# Side-chain swaps in a nanobody against a PTS IIA subunit

The target was subunit IIA of a phosphotransferase system (PTS) sugar transporter from Georgenia, possibly a single domain of it. Its binding site combined helices and loops, with several histidines among nonpolar and charged residues.

Target sequence: MTAQAGPDEAAGGVPVRASFLRAAEDWRDGVRAAARLLVDLGTADEAYVDACVSTVEEHGPYIVLTPGVALAHARAEPGTTTEGLAAVRLGEPVRFGHPTNDPVDVVLAFSSGGSHMEMIRAMGKALTGGLADRLREADDVTAAERALAEAVRHG

Starting nanobody (VHH) sequence: QVQLQESGGGLVQPGGSLRLSCAASGFISSFDLMSWVRQAPGEGREWVSSINEEYGIKYYADSVKGRFTIARDNVKNTLYLLMDSLKSDDTAVYYCARLDIFNVGGDSWGQGTQVTVSS

The two are predicted to dock like this:
């Protein structure tokens, strides 16, 4: 039996990407940097990057889920996104305006092909299990990407 | 399908208070983000306040912090915005919104209630 469609493969399936930045100008730059990694993966487009920023502008800093961690995501036009997960680690954290979880040094972003439910559940579980500290402690991007892949696999 | 209906707006003098209500028809999950957003004449929408029931965390725009209080009554399935120390700059149509974070295309918005702060 040969599986051949898309990214639902045996090796974890969901594409992941990480980047380490010394700083971002503000929270918008942080969100754009993380969401743009999804464009690099081919799981989202530039309109999705803009949507991630607009969602925070419209609904406030609700995406800052735990101390220092934002999880950027947004509505996408049907058929324009597939599952992907990205992270940016910032050397200088940025402020989103969250009452208790600011400032943020880890900006996660994800895309999905439809419902966000599986990814949100996986990220909630992963953050409770220490994903943010593993990203902060990663020696290089490869180690960070391994942590992301484990998060979506164990989800 | 969730429907939202705002009420409680009206004319009030500067320094006055109002309580806005948003009655929801249908189930509102503890993971849903409930928000108040306002729009003054000729301006874009401005986010005011949100509540995430999962942890009871309340969020406020800097422009209203310390003057407005958001609250949710799960028994009555109603969201409130208690507005104190009102200023003329608070004049706007106030909308209640629900963001379904599991399906981003499922946002619900009410029709709005007018708040006018004028001497």
């Amino acid at each position: 039996m040969t599986a051949q469609a898309g990214p639902d493969e045996a090796a974890g399936g969901v594409p992941v990407r990480a980047s380490f930045l010394r700083a971002a100008e503000d929270w918008r730059d942080g969100v754009r940097a993380a969401a743009r990694l999804l464009v690099d993966l081919g799981t989202a487009d530039e309109a999705y990057v803009d949507a991630c920023v607009s969602t925070v502008e419209e609904h406030g800093p609700y995406i800052v889920l735990t101390p220092g961690v934002a999880l950027a995501h947004a509505r996408a036009e049907p058929g324009t996104t597939t599952e992907g997960l990205a992270a940016v680690r910032l050397g200088e954290p940025v402020r989103f305006g969250h009452p208790t979880n600011d400032p943020v040094d880890v900006v996660l972003a994800f895309s999905s092909g439809g419902s966000h439910m599986e990814m949100i559940r996986a990220m909630g579980k992963a953050l409770t299990g220490g994903l943010a500290d593993r990203l902060r402690e990663a020696d290089d991007v490869t180690a960070a990407e391994r942590a992301l892949a484990e998060a979506v696999r164990h989800g | 399908q969730v429907q939202l209906q705002e009420s409680g707006g009206g004319l009030v003098q500067p320094g006055g208070s109002l309580r806005l209500s948003c009655a929801a028809s249908g189930f509102i999950s503890s993971f849903d983000l409930m928000s108040w957003v306002r729009q003054a004449p000729g301006e874009g929408r401005e986010w005011v306040s949100s509540i995430n029931e999962e942890y009871g965390i309340k969020y406020y725009a800097d422009s209203v912090k310390g003057r407005f209080t958001i609250a949710r009554d799960n028994v009555k399935n109603t969201l409130y915005l208690l507005m104190d120390s009102l200023k003329s700059d608070d004049t706007a149509v106030y909308y209640c919104a629900r963001l379904d974070i599991f399906n981003v295309g499922g946002d619900s918005w009410g029709q709005g209630t007018q708040v006018t702060v004028s001497s």

Residues are numbered sequentially along each chain, without an antibody scheme. All structures and binding effects described here were computed, and none was measured in a laboratory.

At the start, binder L33, W47, S50, Y59 and L99 gathered around target E58 to Y62, where a helix gave way to a loop. Binder F102, in the CDR3 loop, reached a second patch at target M117 and I120. Each variant was built on the baseline, meaning the best design so far, and every swap was in the binder.

## 1. S35Q+F102N+V104D+G105Y

S35Q+F102N+V104D+G105Y was predicted to weaken binding. No reliable pose emerged, leaving only the old contacts as a guide. Binder F102 had rested against target M117 and I120, a nonpolar surface probably ill suited to asparagine. The other swaps altered glancing contacts with target H59 and R75 and may also have contributed.

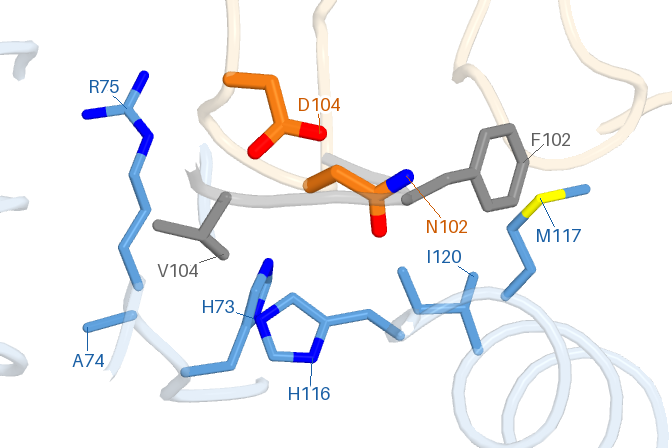
F102N and V104D near target R75, M117 and I120, with old side chains gray, new ones orange and target residues blue. These views use one predicted model apiece and draw its polar contacts as dashes; some don't hold up in repeat predictions, and the text doesn't count them.

## 2. S50H+V104S

With S50H+V104S, predicted binding was much weaker. Binder S50, in CDR2, had hydrogen-bonded to the backbone of target H59, while binder V104 only grazed target R75. A histidine ring may not have fitted where the small hydroxyl sat, although the variant could not be placed with confidence.

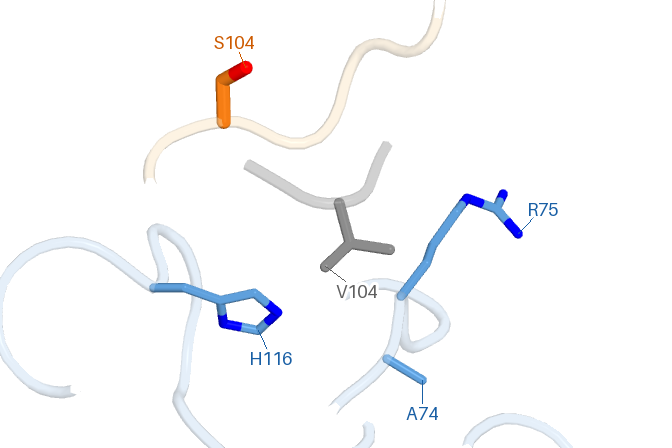
V104S overlaid on the baseline pose, near target A74, R75 and H116.

## 3. S50K+I57E+Y59F+I101V

The calculation strongly disfavored S50K+I57E+Y59F+I101V and settled on no clear pose. Y59F and I101V trimmed two side chains touching target Y62, and I57E added a charge near target P99. Putting a long, charged lysine in place of the hydrogen-bonding serine was a plausible cause, but its effect was not isolated.

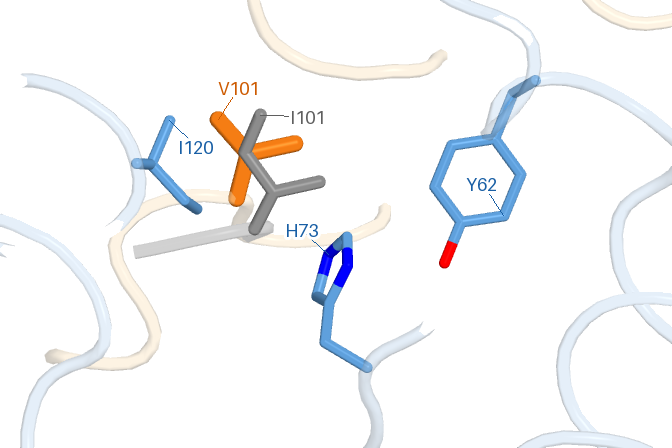
I101V overlaid on the baseline pose, near target Y62, H73 and I120.

## 4. L33E+L99E

L33E+L99E was predicted to weaken binding greatly. The binder's two leucines, from CDR1 and CDR3, had both lain against target H59 and Y62. The new contacts were uncertain, but burying two carboxylates against those rings would probably cost them their surrounding water and bring like charges together.

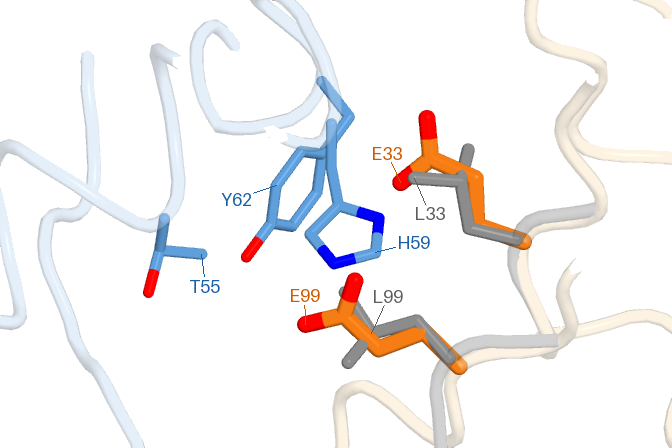
L33E and L99E overlaid on the baseline pose, near target T55, H59 and Y62.

## 5. F102L+G106D

Predicted binding was weaker for F102L+G106D, which lacked a dependable pose. Leucine remained nonpolar but may have covered target M117 and I120 less well than the phenyl ring. Binder G106 had made no lasting contact, though replacing a flexible glycine could have reshaped CDR3.

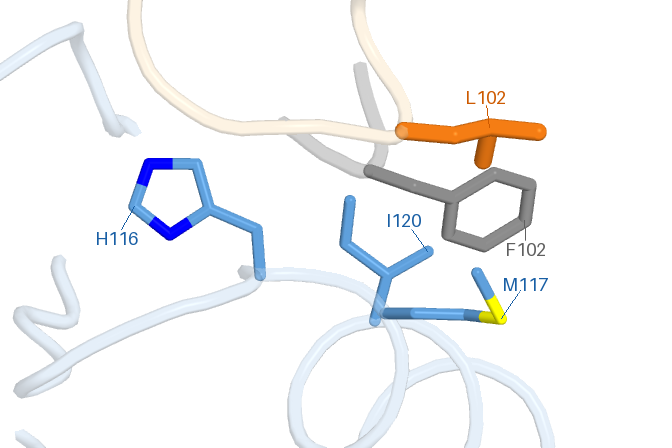
F102L beside target H116, M117 and I120.

## 6. L33M+Y59K+L99D+I101G

L33M+Y59K+L99D+I101G was heavily disfavored by the calculation. All four original side chains had touched target Y62, and binder Y59 also met target P61, H98 and P99. Adding two charges and deleting a side chain probably dismantled this nonpolar cluster, though no trustworthy pose was available to confirm it.

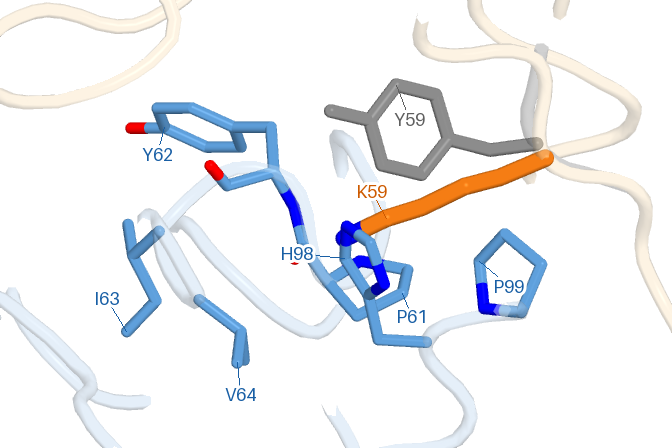
Y59K overlaid on the baseline pose, near target P61, Y62, H98 and P99.

## 7. S50Y+Y59W

For S50Y+Y59W, predicted binding was far weaker and the pose unresolved. Both swaps enlarged residues already in contact, one with the backbone of target H59 and the other with target P61, Y62, H98 and P99. Crowding was a reasonable inference, consistent with the earlier variants that enlarged binder position 50.

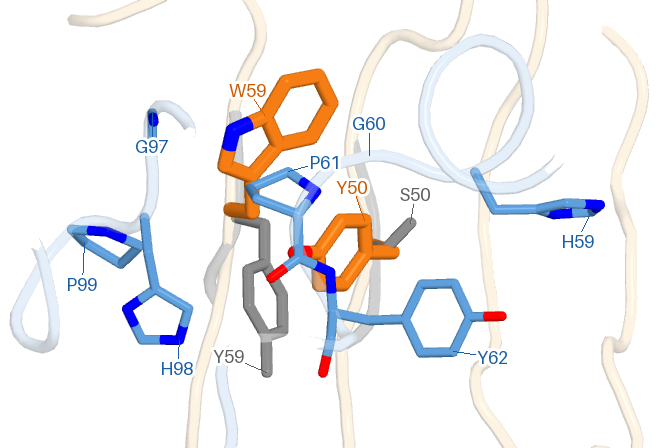
S50Y and Y59W overlaid on the baseline pose, near target H59, P61, Y62 and H98.

## 8. S35N+L99I+F102L+D107T

S35N+L99I+F102L+D107T was predicted to weaken binding sharply, so the starting design remained the baseline. L99I and F102L reshaped nonpolar contacts at both target patches, while the other swaps changed residues that brushed target H59. Shape may have mattered as much as greasiness, but without a firm pose the cause stayed open.

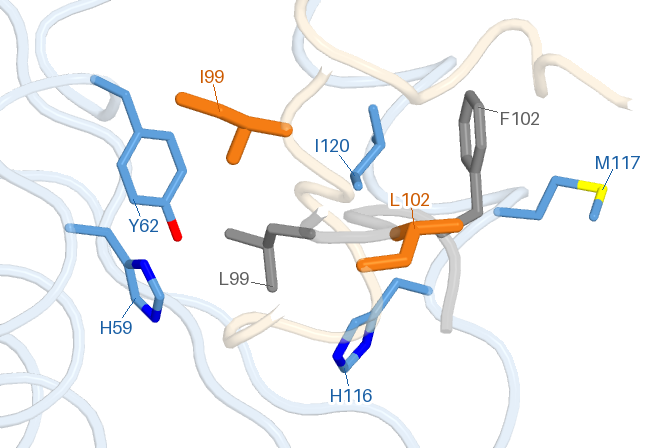
L99I and F102L beside target H59, Y62, M117 and I120.

## 9. F31N+D100N+N103D+D107E

F31N+D100N+N103D+D107E was predicted to strengthen binding and became the baseline. Binder N103 had made no stable contact, whereas D103 hydrogen-bonded to target H73 and H116 and nestled against target A74, R75 and H116. A carboxylate suits such surroundings, since histidines can donate hydrogen bonds and arginine supplies positive charge.

Binder E107 sat near the like charge of target E58, which gained a salt bridge to binder R45. The backbone of binder F102 lost its hydrogen bond to target S115, and binder positions 31 and 100 stayed out of steady contact. The D103 contacts offered the likeliest explanation, but the gain belonged to the four swaps together.

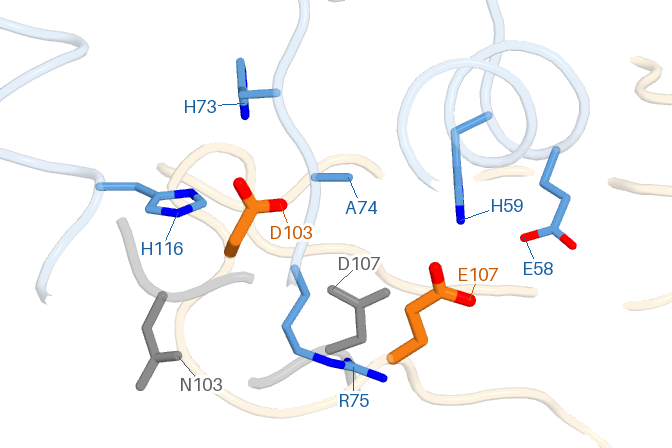
N103D and D107E beside target E58, H59, H73, R75 and H116.

## 10. D103E

D103E alone made predicted binding much weaker, and no convincing pose remained. Glutamate kept the charge and added one methylene group. Charge was therefore not enough in this model, and the shorter aspartate probably held its carboxylate at a better distance from target H73 and H116.

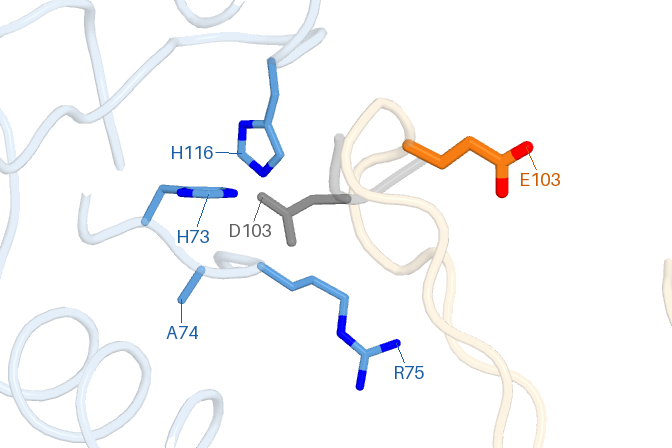
D103E beside target H73, A74, R75 and H116.

## 11. E107Q

The calculation strongly disfavored E107Q. Locally the swap looked attractive, replacing a like-charge approach to target E58 with hydrogen bonds to target E58 and H59. Binder W47 also gained a hydrogen bond to the target H59 backbone, and binder I101 met target Y62.

However, binder D103 lost its hydrogen bond to target H73 and its packing against target A74 and R75. The swap may have shifted CDR3, sacrificing more valuable contacts than it created.

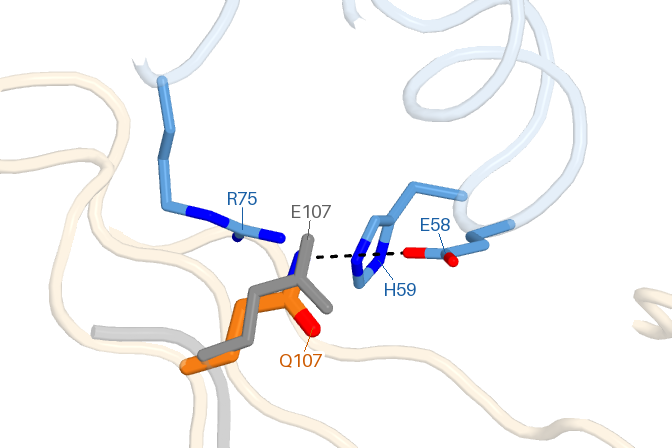
E107Q beside target E58, H59 and R75.

## 12. D103Q

D103Q was predicted to weaken binding greatly. Where aspartate had bonded to target H73 and H116, the longer, neutral glutamine only skimmed H116. A new contact between binder I101 and target Y62 did not compensate. Together with the asparagine and glutamate versions, this suggested that the position needed both short reach and negative charge.

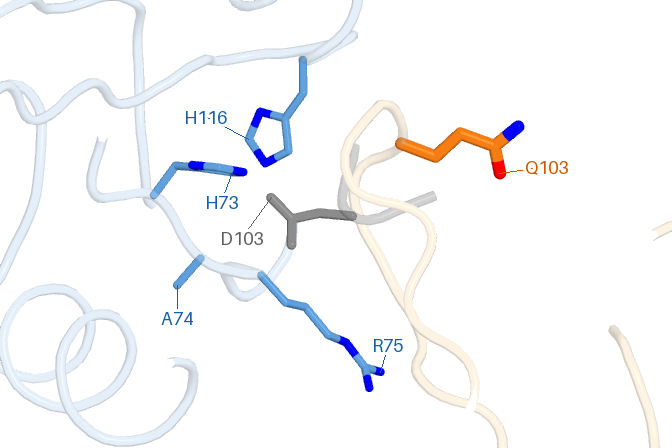
D103Q beside target H73, A74, R75 and H116.

## 13. E54L

With E54L, predicted binding was weaker. Neither side chain at this CDR2 position touched the target consistently, and the backbone of binder I101 actually gained a hydrogen bond to target H73. The contacts did not explain the loss.

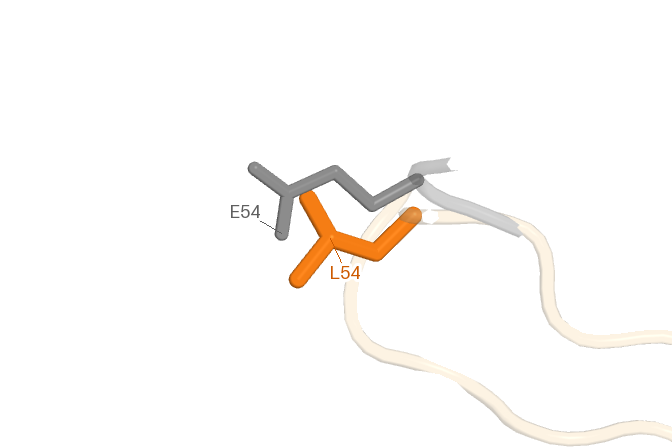
E54L, with no target residue near enough to draw.

## 14. S35A

S35A was strongly disfavored by the calculation and left no reliable pose. Binder S35, in CDR1, had only brushed target H59 at the start but hydrogen-bonded to it in the current baseline. Because alanine removed just the hydroxyl, that bond was probably important.

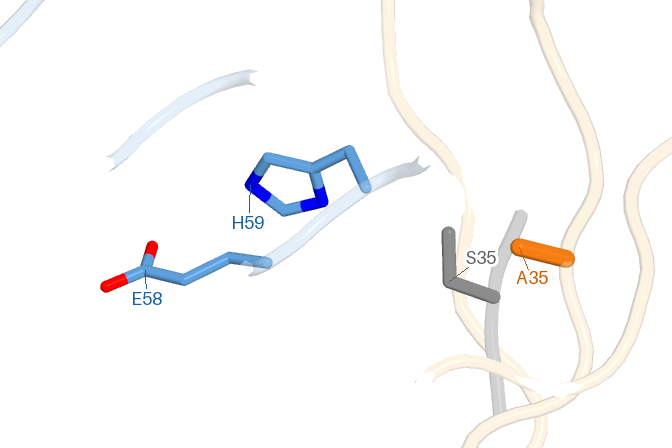
S35A beside target E58 and H59.

## 15. E54K

With E54K, predicted binding was stronger, and the swap was carried forward. Lysine, like glutamate, made no persistent target contact, so the contacts gave no explanation. Removing the negative charge seemed insufficient, since leucine had also done that. Long-range attraction to an acidic target was one possibility.

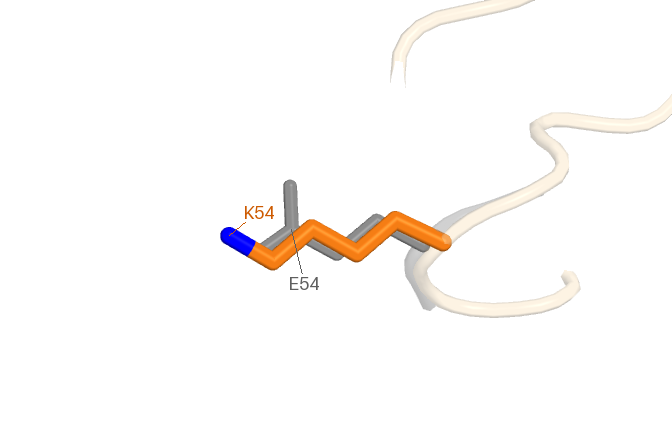
E54K, with no target residue near enough to draw.

## 16. S35Y+F102K+D103Q+E107S

S35Y+F102K+D103Q+E107S made predicted binding far weaker, with no well-defined pose. It included D103Q, already costly alone. It also replaced the serine bonded to target H59 with a bulky ring, charged the position facing target M117 and I120, and shortened a side chain lying against target H59. Any of these could have added to the loss.

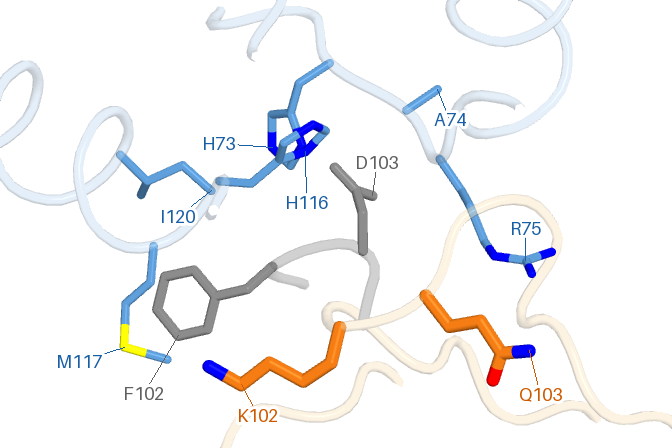
F102K and D103Q overlaid on the baseline pose, near target H73, H116, M117 and I120.

## 17. N52D+E53L

N52D+E53L was favored by the calculation and became the baseline. The pair moved a negative charge one place along CDR2 and introduced a leucine. Neither position held a steady target contact before or after, so the gain was unexplained and could not be assigned to either swap.

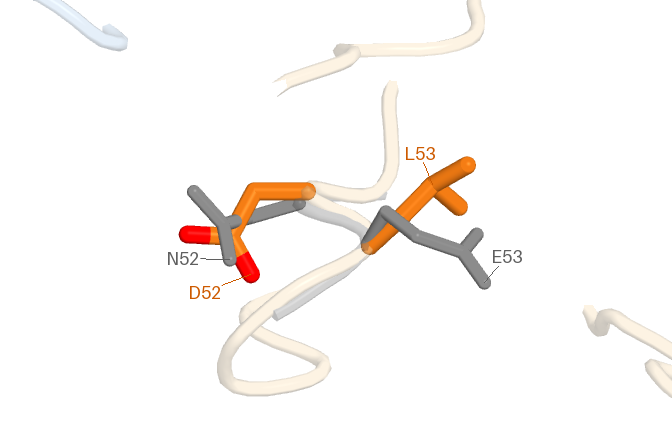
N52D and E53L, with no target residue near enough to draw.

## The final design

Variant 17 was the best overall, with predicted binding much stronger than at the start and a confidently modelled interface. It carried F31N+N52D+E53L+E54K+D100N+N103D+D107E.

Final sequence: QVQLQESGGGLVQPGGSLRLSCAASGFISSNDLMSWVRQAPGEGREWVSSIDLKYGIKYYADSVKGRFTIARDNVKNTLYLLMDSLKSDDTAVYYCARLNIFDVGGESWGQGTQVTVSS

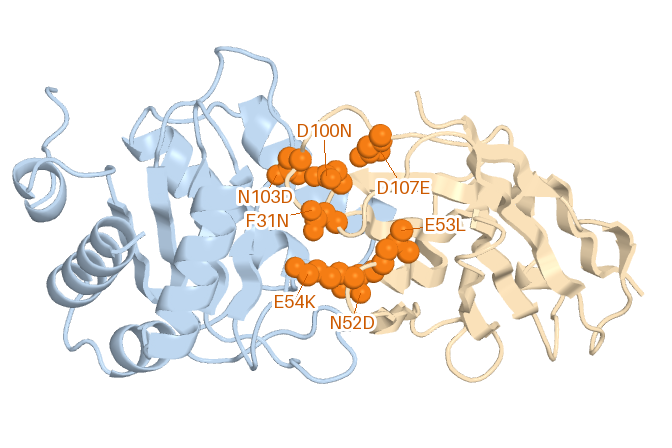
The whole final complex, with the target pale blue, the binder pale orange and side chains that differ from the start as orange spheres.

## What this target wants from a binder

The predictions favored nonpolar and aromatic side chains around target H59 to Y62, supplied by binder L33, L99, Y59 and the untested W47. Among them, small hydroxyls at binder S35 and S50 hydrogen-bonded to target H59. At the second patch, the preferred designs kept aromatic F102 against target M117 and I120. Of these binder positions, only 35 was tested alone.

The clearest computed preferences in CDR3 were a short, acidic D103 facing target H73 and H116, and glutamate over glutamine at binder position 107 despite nearby target E58. Away from direct contact, binder K54 and the D52 and L53 pair were favored for uncertain reasons.

The predictions argued against lengthening binder D103 or removing the S35 hydroxyl. On the less direct evidence of combined swaps, they also argued against bulk at binder positions 35 and 50, and against charge at positions 33, 59, 99 and 102.